# A nanobody against a DUF3224 domain-containing protein

The target was a DUF3224 domain-containing protein from Eurotiales.

Target sequence: MALDGLNASVTSSYQMIYLPAGPDFEKDGSAVFVFTDLVESEDFEGRKGSFMTQGTGKFDATTYRVEGTFEIVPRSGKGDLGELFKEGGNGSFSSDGSNPSQVNYRFVLP

Starting nanobody, numbered sequentially rather than by an antibody scheme: QVQLQESGGGLVQAGGSLRLSCAASGSPDSNGPMGWYRQAPGKQREFVAISNGGDTYYAGSVKGRFTISRDNAKNTVYLQMNSLEPEDTAVYYCNVFQPPLGYWGQGTQVTVSA

Here is the predicted structure of the unmutated complex.
């Protein structure tokens, strides 16, 4: 099952690698990154609580688009959201085409 | 959420200097990436400089002339632009990237006259 949208706050821990990689390359502003996120919500499609994700993403400095994929960490959360995702899952995110400060999430339950 | 306020743009003659500032407010990551991009008329927005975790990165076209610096206590990034050329004319945008979200200022115009 896939769930679109996200009405939540996200606390991120991430590490960036600017591209082209390596110390001798002139960088173009694009990056790849790894992350862990704590997702918390009072109303995530009618549910509240939290869960955690871990994943990877990339930022394209030509289009300003971001995209990535993640796993939902089993048993990482609280409340109805923690219960919803207690067995994990996975998902993805990508930039809204018209607003680079906004991303769309998709979730897939096991 | 992060809000960005840019300042320091203007009109300058070739060979001159300008210093841009970008103050981040809200809940910025004090040690996360902050940087500058620019867009000239009729061109795509392009990378200028990034400060992340004490490291700095520059586009080849500005290296040696532009310097990015940062005041983490004020959540402010600066772009010192020296030896300006007419080709540096553009709207300069501040960027803060806190994956997966990118935050952008509204831009500040830099115009370099011959």
């Amino acid at each position: 099952m896939a769930l679109d949208g996200l009405n939540a706050s996200v606390t991120s821990s991430y590490q960036m690698i600017y591209l082209p990689a390596g110390p001798d390359f002139e960088k173009d502003g694009s990056a790849v990154f790894v992350f862990t996120d704590l997702v918390e919500s009072e109303d995530f499609e009618g549910r509240k609580g939290s869960f955690m994700t871990q994943g990877t993403g990339k930022f394209d400095a030509t289009t300003y688009r971001v995209e990535g994929t993640f796993e939902i960490v089993p048993r990482s959360g609280k409340g109805d959201l923690g219960e919803l995702f207690k067995e994990g899952g996975n998902g993805s995110f990508s930039s809204d085409g018209s607003n680079p400060s906004q991303v769309n999430y998709r979730f897939v339950l096991p | 959420q992060v809000q960005l306020q840019e300042s320091g743009g203007g009109l300058v003659q070739a060979g001159g200097s300008l210093r841009l500032s970008c103050a981040a407010s809200g809940s910025p990551d004090s040690n996360g990436p902050m940087g500058w991009y620019r867009q000239a008329p009729g061109k795509q927005r392009e990378f200028v400089a990034i400060s992340n975790g004490g490291d700095t990165y520059y586009a080849g076209s500005v290296k040696g002339r532009f310097t990015i610096s940062r005041d983490n206590a004020k959540n402010t990034v600066y772009l010192q632009m020296n030896s300006l050329e007419p080709e540096d004319t553009a709207v300069y945008y501040c960027n803060v990237f806190q994956p997966p979200l990118g935050y952008w200022g509204q831009g500040t115009q830099v115009t370099v006259s011959a």

All structures and effects on binding were computed, not measured, and reflect how a structure prediction model judged each interface.

## CDR3 and the target's strands

Trial 1 made the binder mutations Gly32Ala in CDR1 and Gly102Val in CDR3. Gly32 had only grazed target Tyr14, while the backbone of Gly102 hydrogen-bonded to target Ser101. The pair was predicted to bind more tightly and became the template, the design on which subsequent mutations were made. Ala32 still made little contact, but Val102 lay against target Phe59. That nonpolar contact may have outweighed the loss of the hydrogen bond and of binder Pro100's contact with target Tyr105.

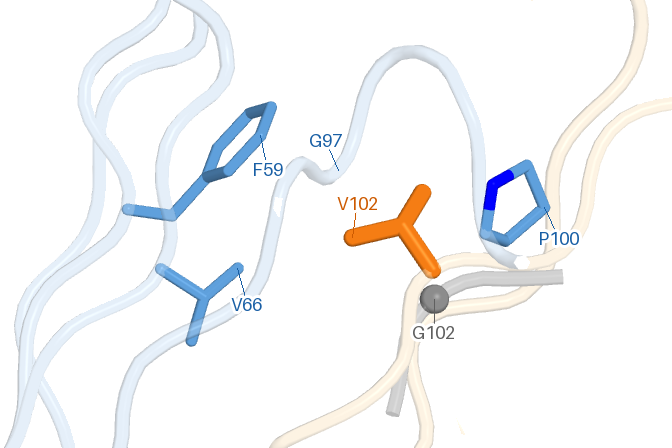
Gly102Val near target Phe59 and Val66, with the old side chain gray, the new one orange and target residues blue. Each close-up shows one of several predicted models, with close polar atoms joined by dashes; the text counts only contacts that most of the models share.

Trial 2 combined Pro99Ile and Pro100Ser in CDR3. Pro99 had rested on target Tyr14 and Phe33, and Pro100 on target Phe93 and Val103. The variant scored far below the template, and the model could not place it reliably on the target. Proline restricts the backbone while offering a nonpolar ring, so replacing both may have cost the loop its shape as well as its fit.

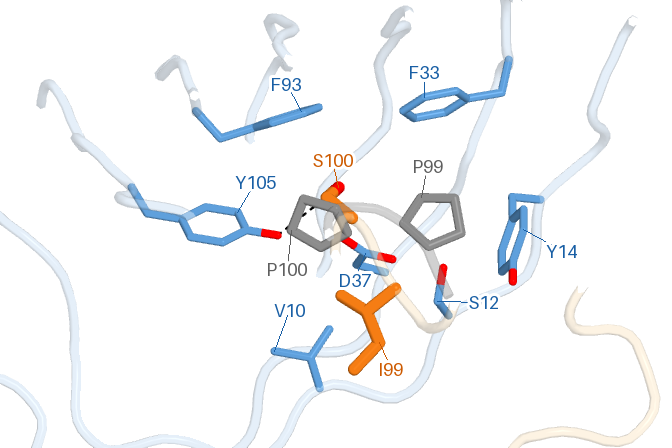
Pro99Ile and Pro100Ser with target Tyr14, Phe33, Phe93 and Tyr105.

Trial 3 paired Ala32Trp with Ile50Met in CDR2. Ala32 had brushed target Tyr14, and Ile50 had leaned on target Tyr18. The modelled interface deteriorated sharply. Trp32 made scarcely any contact despite its bulk, Met50 stayed on Tyr18, and binder Pro100 regained target Tyr105, so the contacts did not explain the loss.

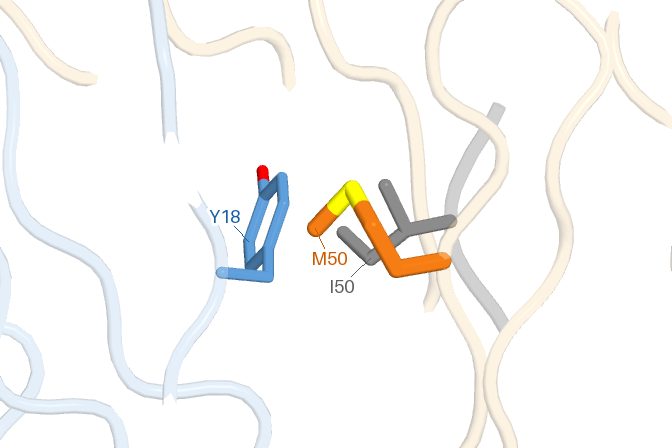
Ile50Met beside target Tyr18.

Trial 4 tested Ile50Phe and Pro99Val, changing the binder residues that met target Tyr18 and the Tyr14–Phe33 pair, respectively. This design was predicted to bind much more weakly. Phe50 left Tyr18 for target Gly29. Val99 kept the proline's partners, reached target Phe35 and formed a backbone hydrogen bond to target Ser12. Those additions apparently could not offset a poorer fit at position 50, a looser CDR3, or both.

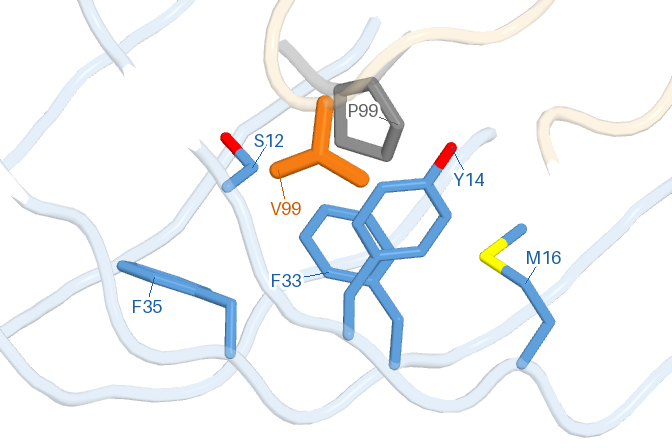
Pro99Val among target Ser12, Tyr14, Phe33 and Phe35.

Trial 5 introduced Phe97Leu and Pro100Leu in CDR3. Phe97 had nestled among target Met16, Phe33, Phe59 and Val66, while Pro100 touched target Phe93 and Val103. The modelled interaction got much weaker. Leu97 retained only Phe59, Leu100 met target Met1, Phe93 and Tyr105, and binder Ala32 gained a backbone hydrogen bond to target Tyr14. Leucine is hydrophobic, but it probably could not span the patch that the broad phenyl ring had covered.

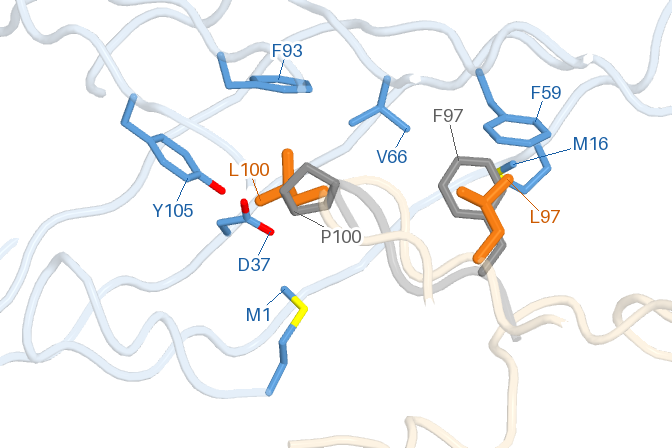
Phe97Leu and Pro100Leu with target Met16, Phe59, Val66, Phe93 and Tyr105.

## CDR1 and CDR2 beside target Tyr14 and Tyr18

Trial 6 made Asp29Phe in CDR1 and Tyr57Phe in CDR2. In the template, Asp29 only skimmed target Tyr14, and Tyr57 lay against target Tyr18 and Lys27. Together the mutations were expected to hurt. Phe29 found no lasting partner, whereas Phe57 kept the tyrosine's contacts. Binder Tyr37 and Trp104 even gained target Phe59, and binder Pro100 regained target Tyr105. Trading polar groups for exposed nonpolar surface may have been the cost.

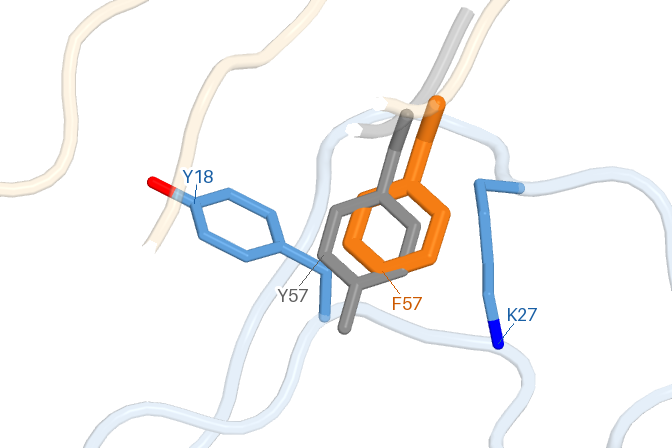
Tyr57Phe next to target Tyr18 and Lys27.

Trial 7 brought together Tyr57Trp and Pro100Gly. Tyr57 had contacted target Tyr18 and Lys27, and Pro100 had contacted target Phe93 and Val103. The result scored far below the template, with no dependable binding geometry. Glycine removes the ring and frees the backbone, which plausibly unsettled CDR3, although the larger Trp57 could also have contributed.

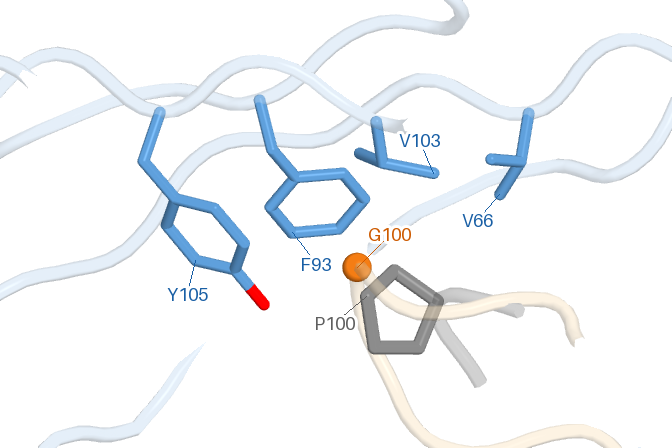
Pro100Gly near target Phe93, Val103 and Tyr105.

Trial 8 changed CDR1 with Pro28Ile and Pro33Gly. Pro28 had no consistent target contact, while Pro33 sat against target Met16 and Tyr18. The modelled interface improved, and both mutations entered the template. Ile28 remained uninvolved and Gly33 made only faint contact, but their neighbours engaged. Binder Asn31 settled against target Tyr14 and hydrogen-bonded to its backbone, and the backbone of binder Ala32 also bonded to Tyr14. Binder Tyr37 lost target Tyr64. A less constrained CDR1 may have approached the target's strand more easily.

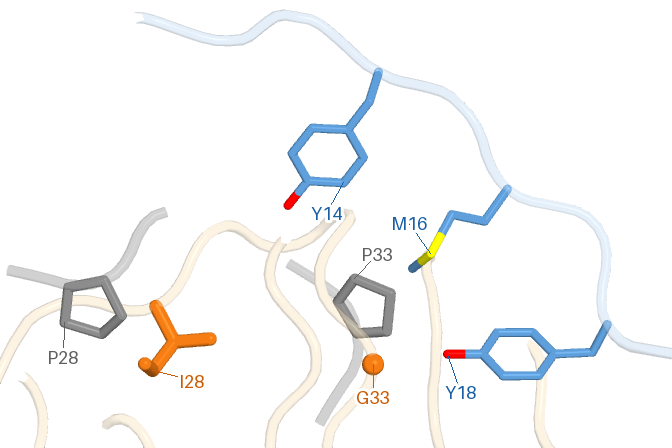
Pro28Ile and Pro33Gly with target Tyr14, Met16 and Tyr18.

## The target's Ser101 loop and the CDR3 tip

Trial 9 combined Ala59Gln in CDR2 with Val102Ala. Ala59 had just reached target Lys27. Val102 touched target Phe59, and by now its backbone was hydrogen-bonded to target Ser101. The variant was predicted to bind more weakly. Gln59 had no stable partner, and Ala102 kept Phe59 but lost the bonds to Ser101. Binder Asn31 also lost its bond to target Tyr14, though binder Gln1 bonded to Ser101 and binder Leu101 met target Gln102 and Val103. The branched valine may have seated the loop better than alanine or the original glycine.

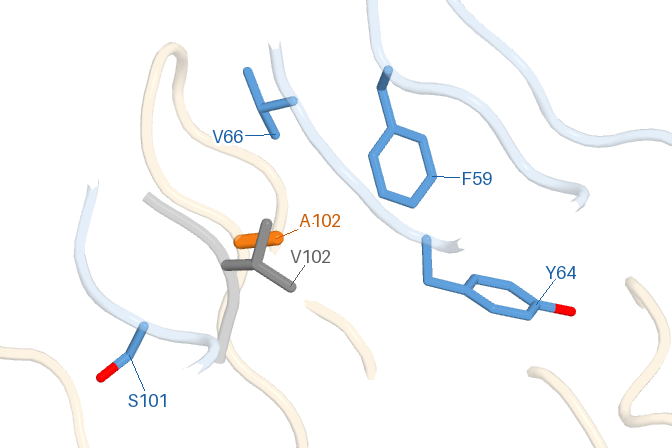
Val102Ala near target Phe59, Tyr64 and Ser101.

Trial 10 made Asp55Thr in CDR2 and Leu101Val in CDR3. Asp55 had no regular contact, and Leu101 only brushed target Ser101 and Val103. The modelled interaction got stronger, making this the new template. Thr55 stayed off the target, while Val101 fitted against Ser101. Elsewhere, binder Gln44 hydrogen-bonded to target Lys27, binder Asn52 bonded to the backbone of target Met16, and binder Tyr37 regained target Tyr64. Binder Phe47 and Tyr57 let go of Lys27. Such scattered changes suggested a small reseating of the nanobody, attributable to neither mutation alone.

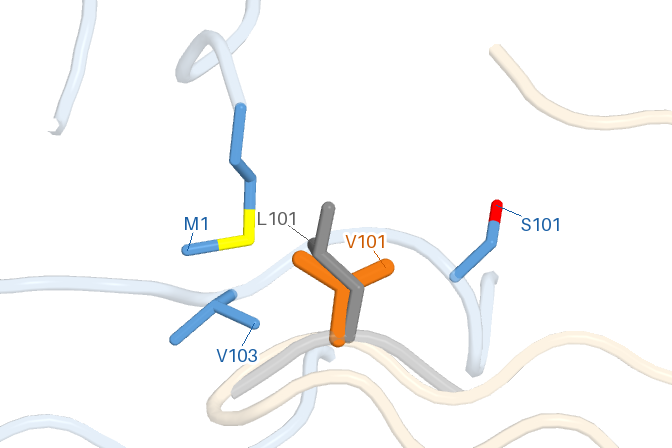
Leu101Val beside target Met1, Ser101 and Val103.

Trial 11 applied Phe97Leu and Pro100Leu to this template. Phe97 still touched target Met16, Phe33, Phe59 and Val66, and Pro100 met target Met1, Phe93 and Val103. The pair scored below the template, by less than in trial 5. Leu97 held Met16 and Phe59, Leu100 reached target Phe33, Phe93, Val103 and Tyr105, and binder Gln44 lost its bond to target Lys27. Leu100 may have partly covered surface vacated by the phenyl ring.

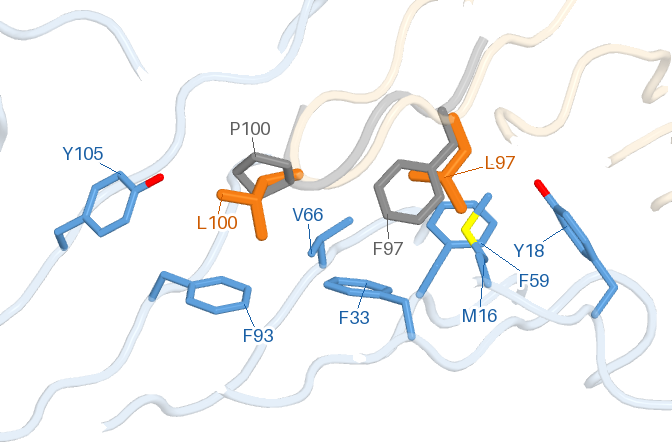
Phe97Leu and Pro100Leu among target Met16, Phe33, Phe59, Phe93 and Tyr105.

Trial 12 paired Asn31Ala with Pro99Asn. Asn31 had rested on target Tyr14, and Pro99 on target Tyr14, Met16 and Phe33. The modelled interface deteriorated. Ala31 kept Tyr14, but binder Ala32 lost its backbone bond there. Asn99 hydrogen-bonded to target Ser12 and retained both aromatic partners, yet left Met16. As in trial 4, a bond to Ser12 seemed a poor exchange for the proline ring.

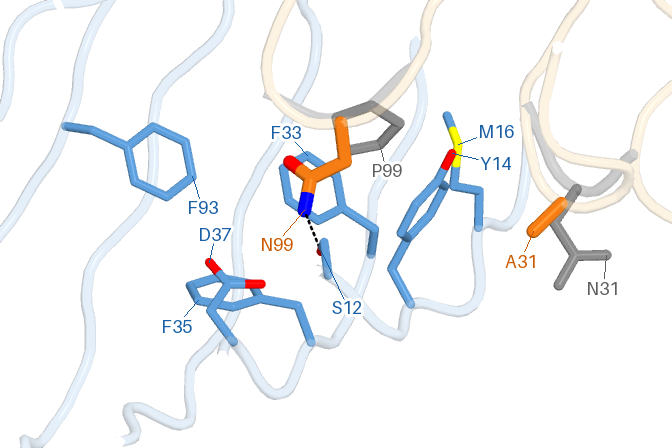
Asn31Ala and Pro99Asn with target Ser12, Tyr14, Met16 and Phe33.

## The flanks of CDR3 and the strand at target Met16

Trial 13 tested Asn52Val in CDR2 and Gln98Tyr in CDR3. Asn52 had hydrogen-bonded to the backbone of target Met16 and touched target Tyr18, while Gln98 grazed target Tyr14. The combination was expected to hurt badly. Val52 kept Tyr18, but its side chain could not hydrogen-bond. Tyr98 gained contact with target Met1 and Tyr14, and binder Gln44 lost target Lys27. The added nonpolar contact probably did not repay the missing polar ones.

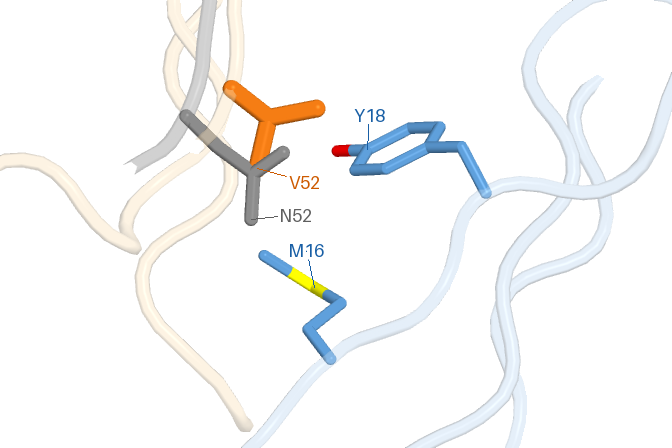
Asn52Val beside target Met16 and Tyr18.

Trial 14 introduced Gln98Met and Pro100Leu. Gln98 had been at the fringe of target Tyr14, and Pro100 against target Met1, Phe93 and Val103. Predicted binding was much weaker. Met98 remained marginal, while Leu100 kept Phe93 but traded its other partners for target Val10. Leucine here had found different partners each time, suggesting that it lacked proline's defined fit.

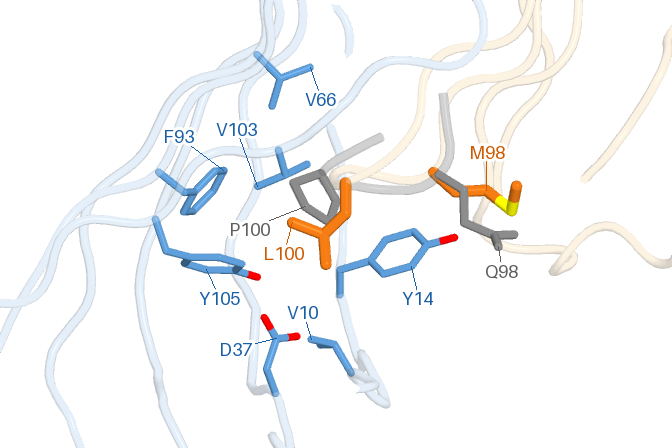
Gln98Met and Pro100Leu with target Val10, Tyr14, Phe93 and Val103.

Trial 15 made Phe97Tyr and Tyr103Leu in CDR3. Phe97 had occupied the patch of target Met16, Phe33, Phe59 and Val66, and Tyr103 lightly touched target Ser101. The variant scored far below the template. Tyr97 kept the same partners and Leu103 had none. Hydrogen bonds from binder Asp29, Tyr37 and Gln44 to target Tyr14, Gly29 and Lys27, respectively, disappeared, although binder Phe47 and Tyr57 returned to Lys27. A hydroxyl in this nonpolar patch may have shifted the whole nanobody.

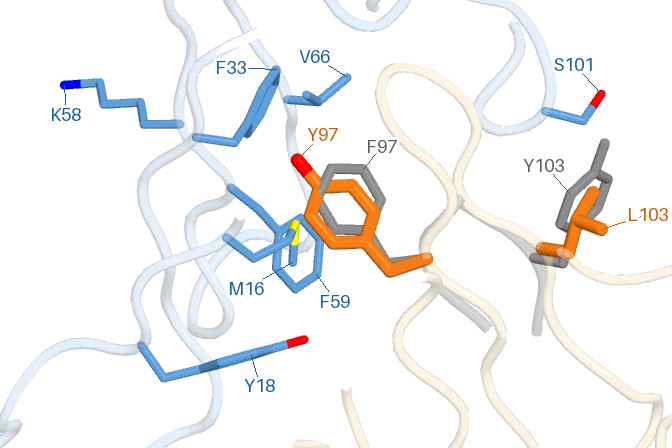
Phe97Tyr and Tyr103Leu with target Met16, Phe33, Phe59, Val66 and Ser101.

Trial 16 combined Pro99Thr and Tyr103Ser. Pro99 had lain on target Tyr14, Met16 and Phe33, with Tyr103 at the edge of target Ser101. The modelled interaction got weaker. Thr99 lost Met16, as Asn99 had, and Ser103 made no lasting contact, though binder Gln1 reached Ser101. Losing the proline ring was a plausible cause, but Tyr103 may also have supported the loop.

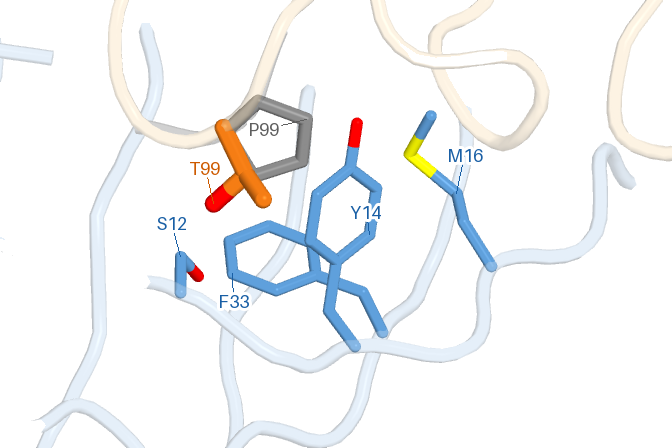
Pro99Thr near target Ser12, Tyr14, Met16 and Phe33.

## What this target wants from a binder

The best design was the template from trial 10, carrying Pro28Ile, Gly32Ala, Pro33Gly, Asp55Thr, Leu101Val and Gly102Val. It had a confidently modelled interface and was predicted to bind far more tightly than the start.

Its sequence: QVQLQESGGGLVQAGGSLRLSCAASGSIDSNAGMGWYRQAPGKQREFVAISNGGTTYYAGSVKGRFTISRDNAKNTVYLQMNSLEPEDTAVYYCNVFQPPVVYWGQGTQVTVSA

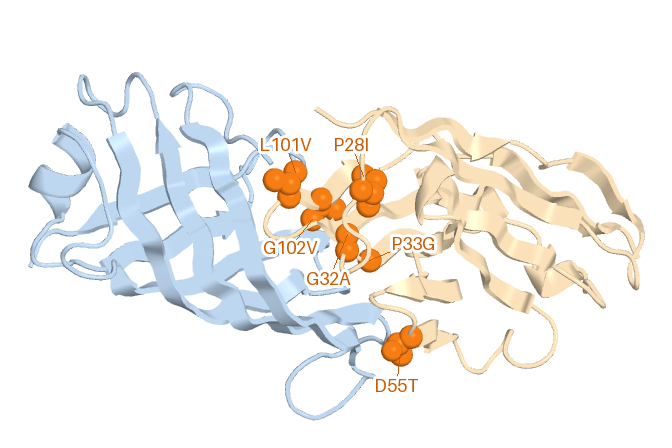
The whole final complex, with the target pale blue, the binder pale orange and side chains that differ from the start as orange spheres.

Because mutations always came in pairs, preferences at single positions remained inferences. The predictions favored a nonpolar CDR3 core: binder Phe97 against target Met16, Phe33, Phe59 and Val66, Pro99 against target Tyr14, Met16 and Phe33, and Pro100 against target Met1, Phe93 and Val103. Compact valines at binder positions 101 and 102 suited target Ser101 and Phe59, respectively.

Around that core, they favored small residues at binder positions 32 and 33, with polar Asp29 and Asn31 beside target Tyr14. Binder Ile50, Asn52 and Tyr57 covered target Tyr18, and Asn52 bonded to the backbone of target Met16. The framework contributed too, though it was never mutated: binder Tyr37, Arg45 and Trp104 met target Tyr64, while Gln44 and Phe47 engaged the target's Lys27–Gly29 stretch.

The predictions argued against replacing Phe97 or either CDR3 proline, adding bulk at binder positions 32, 50 or 98, and giving up Asn52 or Tyr103. They favored a close fit and preserved hydrogen bonds over simply adding contacts.